# Reading the interface of a minibinder with an Hsp90 activator homologue

The binder covers a stretch of β-strands and their adjoining loops, where nonpolar patches lie among charged side chains. This surface belongs to an Actinomycetes protein containing an Activator of Hsp90 ATPase homologue 1/2-like C-terminal domain. All structures and binding effects here come from computation, not measurement.

Target sequence: MTKGTREQRTKGSAGRATRILGTLRSADGAGVVRIEDRYDTDIDDLWSAFTDPGRLARWYGEVEGDLRRGGPFTLHLESADVHALGRVEVCEPPRRLKVVTRETNESWRRGEGPPPFDQDIEATLRADGGQTVLVIEARGMPLDRIASYGAGWQIHAENLAAHLAGREPEGDAGARWGELVPHYRELAAPID

Starting binder, 84 residues: DAEELKKFLEELLKIAEKLEEKASDELAEQVKDLMEDIKFAIDFLDAMMDNGGDDEKNEKILESLIKYAIPLAKQVIEFIKAIQ

This is the structural model for those sequences.
């Protein structure tokens, strides 16, 4: 749920405080989204949520292939109709996963959309006092799209939290994206 | 199959390289971007063949790669029309 999902705003969000999980920066002319959060689970459980295709399908997307050492994989994010090809560059269980992906969407497949770009995604996990701290950095997106990616990654993180708590993701992802994007645009405004 | 797709992508890359040589500066930049997309597909296919895996998972991955590659071929054709 990272791009192209801006068609709706939720009406039911008035009672939920908007906590912004992500920060944005530029590096070498491209965008970087960083999400840091803490989860009430152990490090092995969180690692499994990131590396088991059955679990990934519950909060992130459909993954085919091998997410362990060196494996090629494919990814499909249904809600955004995003397809990606990827490779695992680093796999150090239970603390670090780094992948490189190249994403496409329906518009590009029709010859209409922006070209694909290389994105690397790095997740690091650290056990802390019976909980686990997760840092995700997604790097390489075009700067003019950094706010959209920030909102999308926060939605992924929120869905991960629901999954770890044994709940289904709440609400309409498109509406949630619409709620978050204005906040990420404010964060993106000083980034050139 | 994987070997056939790789040969196809390598031929696409050779064609794109020649198109980049002939193109105006603006079109050449667009062709360079296309060449990077083709190279990524070749590298991905190499990784798939080198890592092995079961036949069913590899077939699904190859199907996804073909979906990625079809627009590349179409774009090469469009650049041929634009530059000739």
């Amino acid at each position: 749920m990272t791009k192209g999902t801006r068609e709706q705003r939720t009406k039911g969000s008035a009672g939920r405080a908007t906590r912004i999980l992500g920060t944005l920066r530029s590096a070498d002319g491209a965008g970087v989204v960083r999400i840091e959060d803490r989860y009430d689970t152990d490090i092995d459980d969180l690692w499994s949520a990131f590396t088991d295709p059955g679990r990934l399908a519950r909060w992130y997307g459909e993954v085919e292939g091998d997410l362990r050492r060196g494996g090629p994989f494919t990814l499909h994010l249904e809600s955004a109709d995003v397809h990606a090809l990827g490779r695992v560059e680093v796999c150090e269980p239970p603390r670090r996963l780094k992948v490189v992906t190249r994403e496409t969407n329906e518009s590009w497949r029709r010859g209409e959309g922006p070209p694909p770009f290389d994105q690397d995604i790095e997740a690091t996990l650290r056990a802390d006092g019976g909980q686990t701290v997760l840092v995700i950095e997604a790097r390489g997106m075009p700067l003019d799209r950094i706010a959209s990616y920030g909102a999308g990654w926060q939605i992924h993180a929120e869905n991960l939290a629901a999954h770890l708590a044994g709940r289904e993701p709440e609400g309409d992802a498109g509406a949630r994206w619409g709620e978050l994007v204005p906040h990420y645009r404010e964060l993106a405004a000083p980034i050139d | 199959d994987a070997e056939e797709l790789k040969k196809f992508l390598e031929e696409l890359l050779k064609i794109a390289e020649k198109l980049e040589e002939k193109a105006s500066d603006e079109l050449a930049e667009q062709v360079k971007d296309l060449m990077e997309d083709i190279k990524f597909a070749i590298d991905f296919l190499d990784a798939m063949m080198d890592n092995g895996g079961d036949d069913e998972k590899n077939e699904k991955i190859l199907e996804s790669l073909i979906k990625y590659a079809i627009p590349l071929a179409k774009q090469v054709i469009e650049f041929i029309k634009a530059i000739q």

Binder helix 2 lays F40 and F44 on the strands around target L85, while helix 3 places Y68 against target L85 and T104. Each variant edits the incumbent, the best binder so far.

## Helix 3 and the strand surface

I61L edits a helix 3 residue that grazes target E64, G65, P72 and T74. Versus the incumbent, this variant is probably an equally good binder. Leucine settles against target E64, G65, P72 and F73, and binder D33 gains salt bridges, but binder F44, N51 and P71 lose contacts. These shifts may cancel, and the starting design stays.

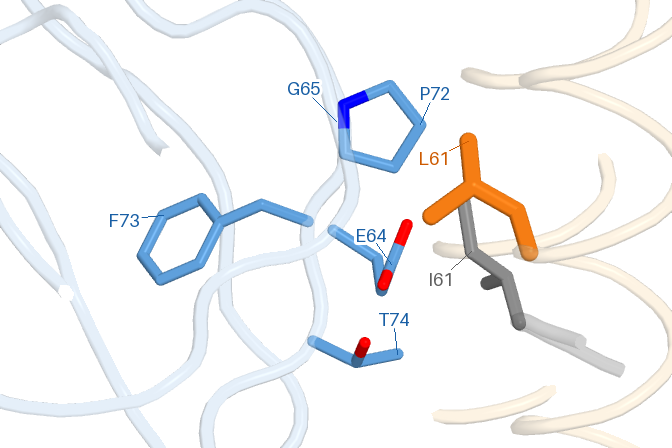
I61L beside target E64, G65, P72, F73 and T74, with the old side chain gray, the new one orange and target residues blue. In every panel, a dashed line is a polar contact in that particular model; only those that persist from model to model count as bonds in the text.

A47P/N51H/Y68R replaces an alanine resting on target R87, a loop asparagine that touches target P72 and hydrogen-bonds to the G70 backbone, and the tyrosine on target L85 and T104. The combination is likely detrimental to binding, and no reliable pose emerges. Proline could distort helix 2 and arginine may suit the leucine surface poorly, but the effects cannot be separated.

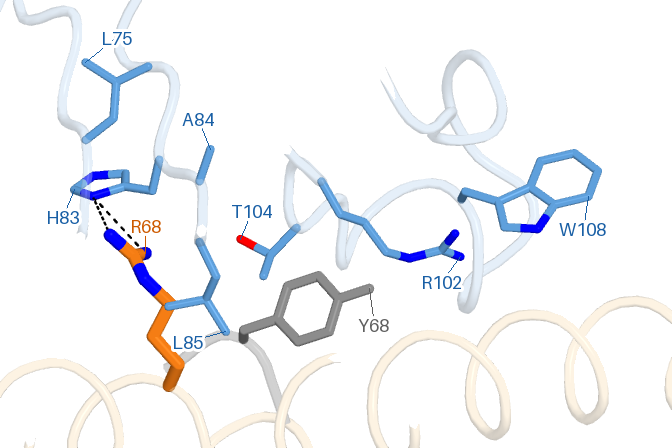
Y68R among target residues including L85, R102, T104 and W108.

Y68L changes only the tyrosine lying on target L85 and T104. The short version: likely worse binding. The model cannot place this variant with confidence. Since leucine is also hydrophobic, the site probably needs something more, such as tyrosine's reach, flat ring or hydroxyl.

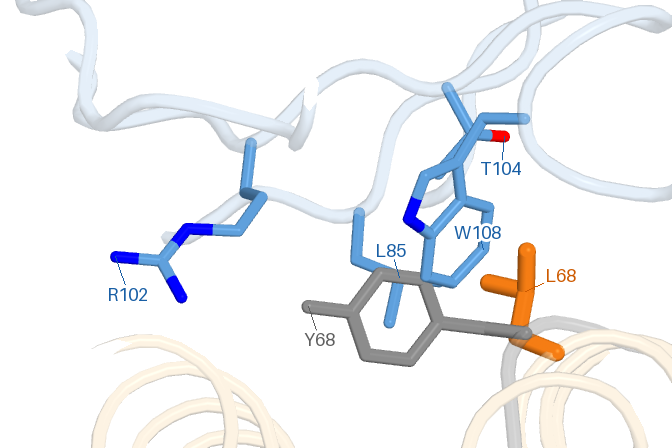
Y68L, overlaid on the earlier pose, near target L85, R102, T104 and W108.

F40M/L65Y/Y68F alters the phenylalanine on target L85 and R102, a leucine that brushes target L85, and the same tyrosine. Predicted affinity is lower than the incumbent's, with the pose uncertain. Keeping a ring at position 68 is not enough in this combination, though the lost ring at 40 or added bulk at 65 could equally be responsible.

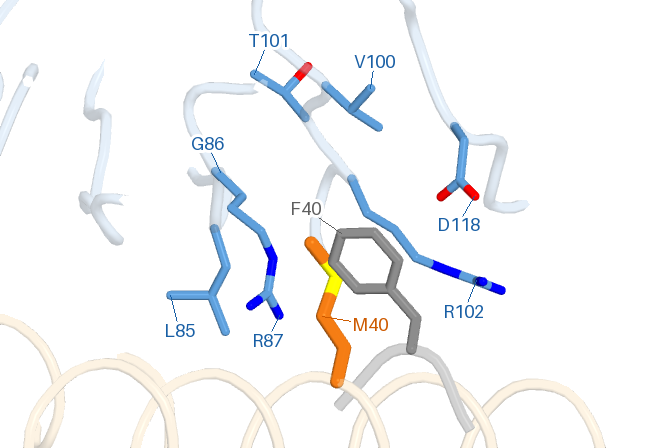
F40M near target L85, G86, R87, V100, T101, R102 and D118.

E36D/K60P/Y68Q changes light contacts with target R102 and E64, respectively, along with the tyrosine on target L85 and T104. The computed binding verdict: worsened. No dependable pose results. Glutamine offers little nonpolar surface and proline may disrupt helix 3, so there is more than one plausible cause.

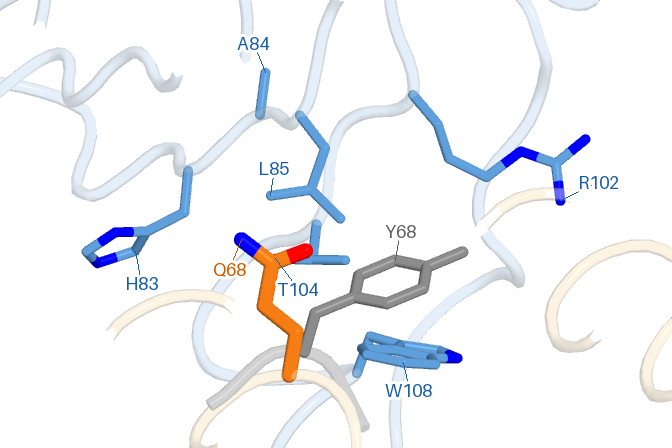
Y68Q, overlaid on the earlier pose, near target L85, R102, T104 and W108.

## Helix 2 and the strand edges

D37S replaces a helix 2 aspartate that forms a salt bridge with target R102. Versus the incumbent, this variant is probably the stronger binder. Serine hydrogen-bonds to the same arginine. A small neutral group may fit more easily and cost less to strip of water than a carboxylate, so a salt bridge is not automatically the best choice. D37S is carried forward.

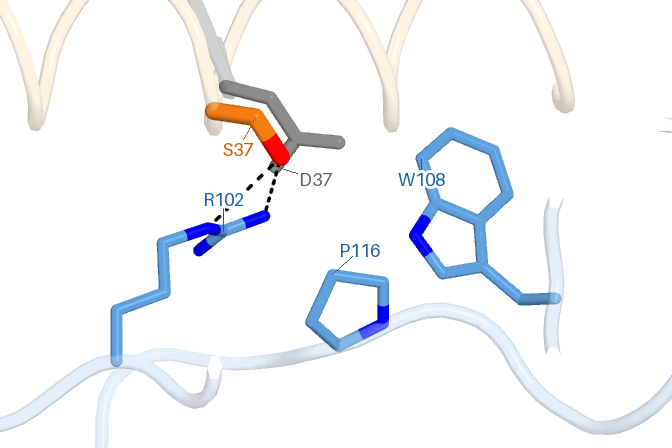
D37S beside target R102, W108 and P116.

F40M/F44L/L65E replaces both helix 2 rings and the leucine grazing target L85. Binder F40 now covers target L85, V100, T101, R102 and D118, while F44 covers target P72, F73, L85 and G86. These edits are likely very detrimental to binding, and no trustworthy pose is found. Losing two broad rings while adding charge beside a nonpolar patch could explain this, although no single edit is isolated.

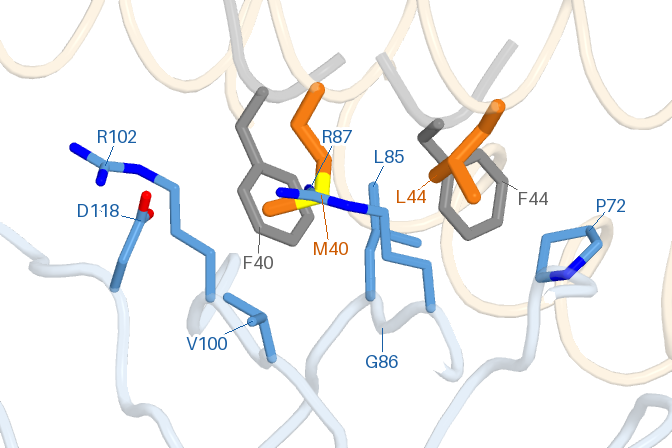
F40M/F44L, overlaid on the earlier pose, near target P72, L85, G86, R87, V100 and R102.

K57E/K60L/E78A changes two helix 3 lysines that skim target E64 and a glutamate with no lasting target contact. In short, binding is likely unchanged. Binder E57 touches target G65 and forms a salt bridge with R69, L60 rests on target E64, and A78 remains unengaged. Helix 3 also gains contacts with target W108, while binder F40 loses target D118. The added contacts bring no evident net benefit, and the D37S design stays.

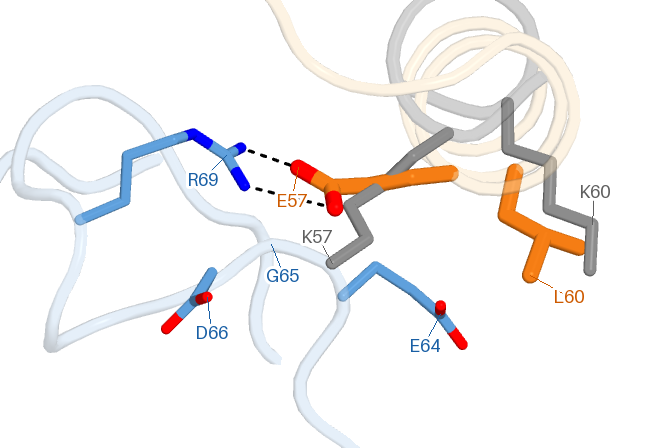
K57E/K60L beside target E64, G65, D66 and R69.

## The W108 loop and the P72 patch

P71K replaces a helix 3 proline resting against target E106 and R109. This variant's predicted affinity is much higher than the incumbent's. Lysine hydrogen-bonds to the backbone of target T104 and E106 and lies against W108. Binder Q30 and S37 gain hydrogen bonds to target R109 and E106, respectively, and D33 meets target P116. Lysine's long chain and terminal amine probably help secure the loop, and removing proline may also steady the helix. P71K joins D37S in the incumbent.

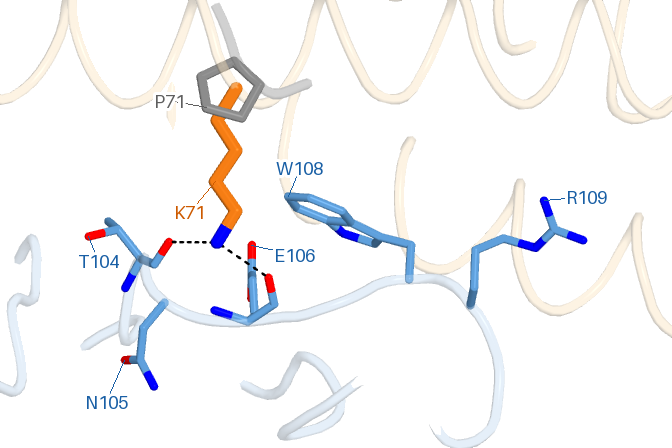
P71K beside target T104, N105, E106, W108 and R109.

Q30Y/M48N/I61L edits a glutamine that touches target W108 and hydrogen-bonds to R109, a methionine on target P72, and an isoleucine on target E64 and T74. The modelled binding verdict: worsened. Binder Y30 keeps only target W108, N48 still meets target P72, and L61 touches target E64, P72 and F73. Binder L34 and S37 also lose loop contacts. I61L looked neutral earlier, so suspicion falls on the lost hydrogen bond at 30 or the polar group at 48.

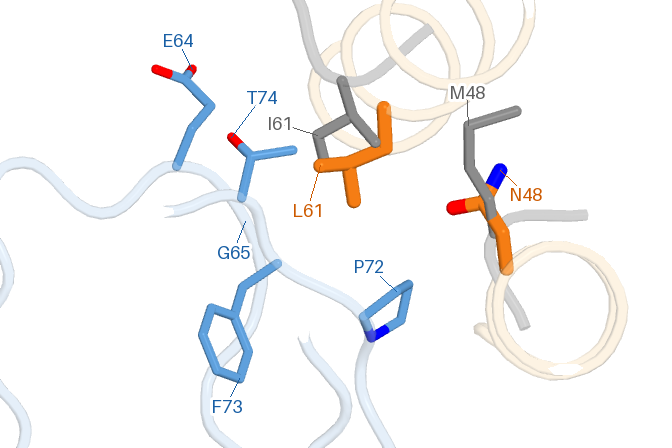
I61L/M48N near target E64, G65, P72, F73 and T74.

N51H, this time alone, changes the loop residue that touches target P72 and hydrogen-bonds to the G70 backbone. Versus the incumbent, this variant is probably a far weaker binder. Histidine hydrogen-bonds to target D66 and contacts G71 and P72, while distant binder residues Q30, D33 and L34 lose interactions with target R109, P116 and W108. The larger ring may shift the whole binder, though the local contacts do not explain so large a drop.

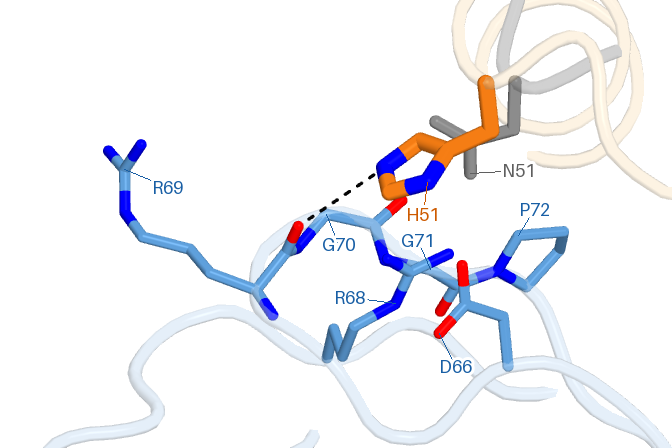
N51H beside target D66, R68, R69, G70, G71 and P72.

K60N/Y68N/F79R changes three helix 3 positions. Binder K60 rests on target E64, and F79 on target W108 and R109. Binder Y68 now spans target L85, T104, E106 and W108, with a hydrogen bond to E106. The set is likely severely detrimental to binding. The binder adopts another pose, with N60 and R79 disengaged and N68 touching target R109 and hydrogen-bonding to the G111 backbone. Removing two rings from around target W108 plausibly undoes the original arrangement.

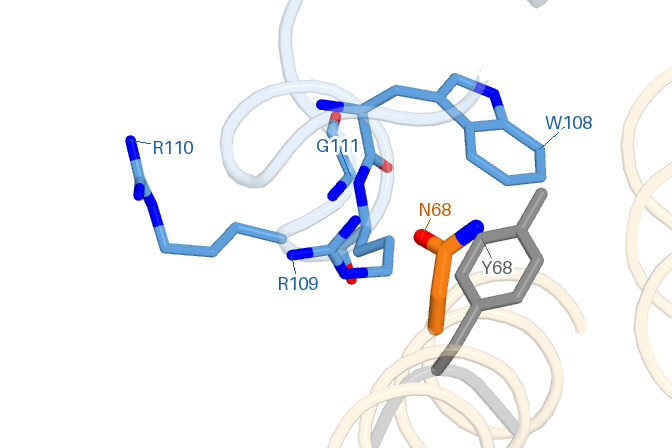
Y68N near target W108, R109, R110 and G111, with the previous binder overlaid on the new pose.

E26Q/S37W/L65M replaces a glutamate paired with target R110, the serine now hydrogen-bonded to target R102, E106 and W108, and the leucine skimming target L85. The short version: likely much worse binding. No convincing pose appears. Tryptophan probably crowds the space that serine fits, though the lost salt bridge or the methionine may contribute.

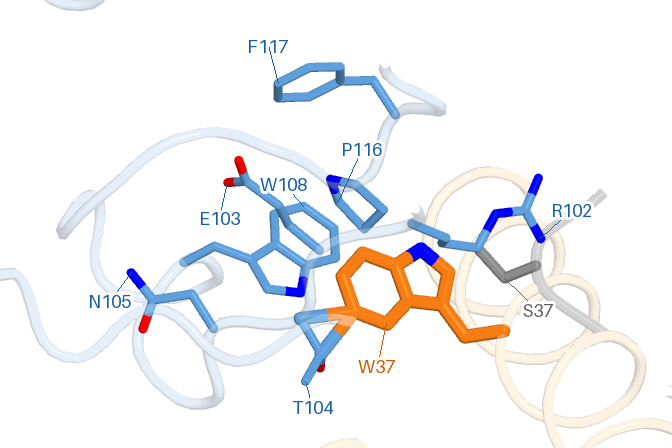
S37W among target residues including R102, T104, W108 and P116.

## The margins of the interface

E36D/M48L/K74E changes a glutamate grazing target R102, the methionine on target P72, and a lysine without persistent target contact. Computed affinity is higher than the incumbent's. Yet D36, L48 and E74 repeat their predecessors' contact patterns, so the contacts do not explain the gain. Leucine may fit the proline more neatly, or the altered charge may help. All three edits are carried forward.

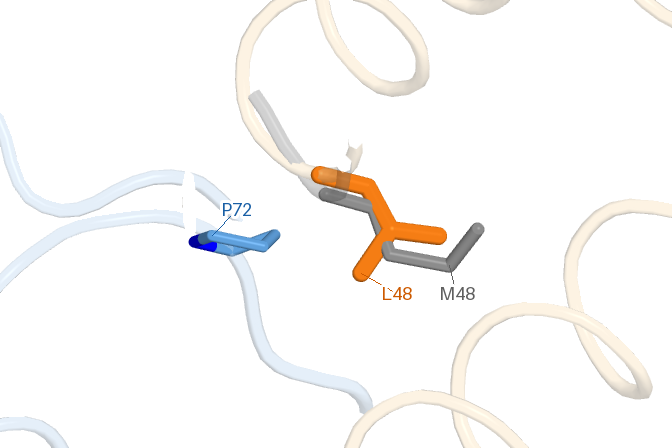
M48L beside target P72.

D43E lengthens a helix 2 side chain that only just reaches target R87. The predicted binding verdict: steady. Glutamate forms a salt bridge with that arginine, while binder F40 loses contact with target V100. An exposed ion pair may add little because water competes for both charges. The incumbent keeps D43.

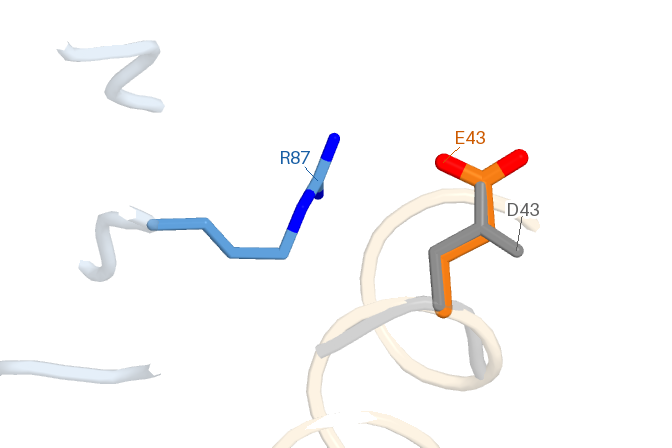
D43E beside target R87.

## What the target wants

The best design carries E36D/D37S/M48L/P71K/K74E. It has a confidently modelled interface and is predicted to bind far better than the starting design.

Final binder: DAEELKKFLEELLKIAEKLEEKASDELAEQVKDLMDSIKFAIDFLDALMDNGGDDEKNEKILESLIKYAIKLAEQVIEFIKAIQ

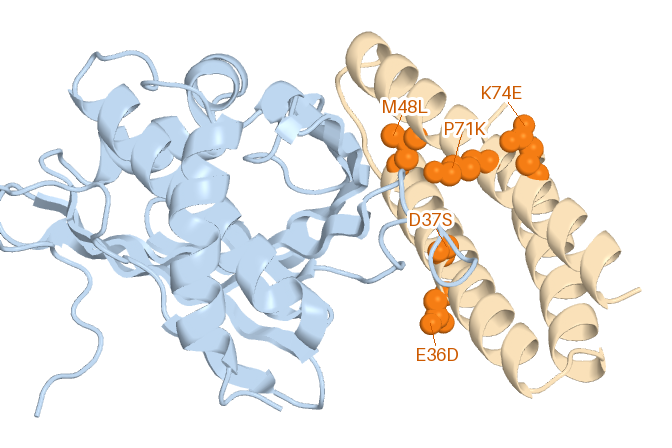
The final complex, with the target pale blue, the binder pale orange and side chains that differ from the start as orange spheres.

The predictions favor nonpolar cover over the target's strands: binder F40 and F44 around target L85, and L48 on target P72. The two rings were replaced only in combination with other edits, so their individual importance is inferred. Tyrosine at binder position 68 links the strands to the W108 loop, and every variant lacking it is predicted to bind worse.

At that loop, the clearest predicted gains come from a small, neutral serine at binder position 37 and a lysine at 71 that reaches the target backbone. Binder Q30 adds hydrogen bonds, while L34, L72, Q75 and F79 surround target W108. At the opposite end, asparagine is preferred to histidine at binder position 51.

The predictions argue against removing the aromatic rings and, less conclusively, against bulk at 37 or new prolines within the helices. Variants that add peripheral salt bridges to target R69 or R87 show no expected advantage.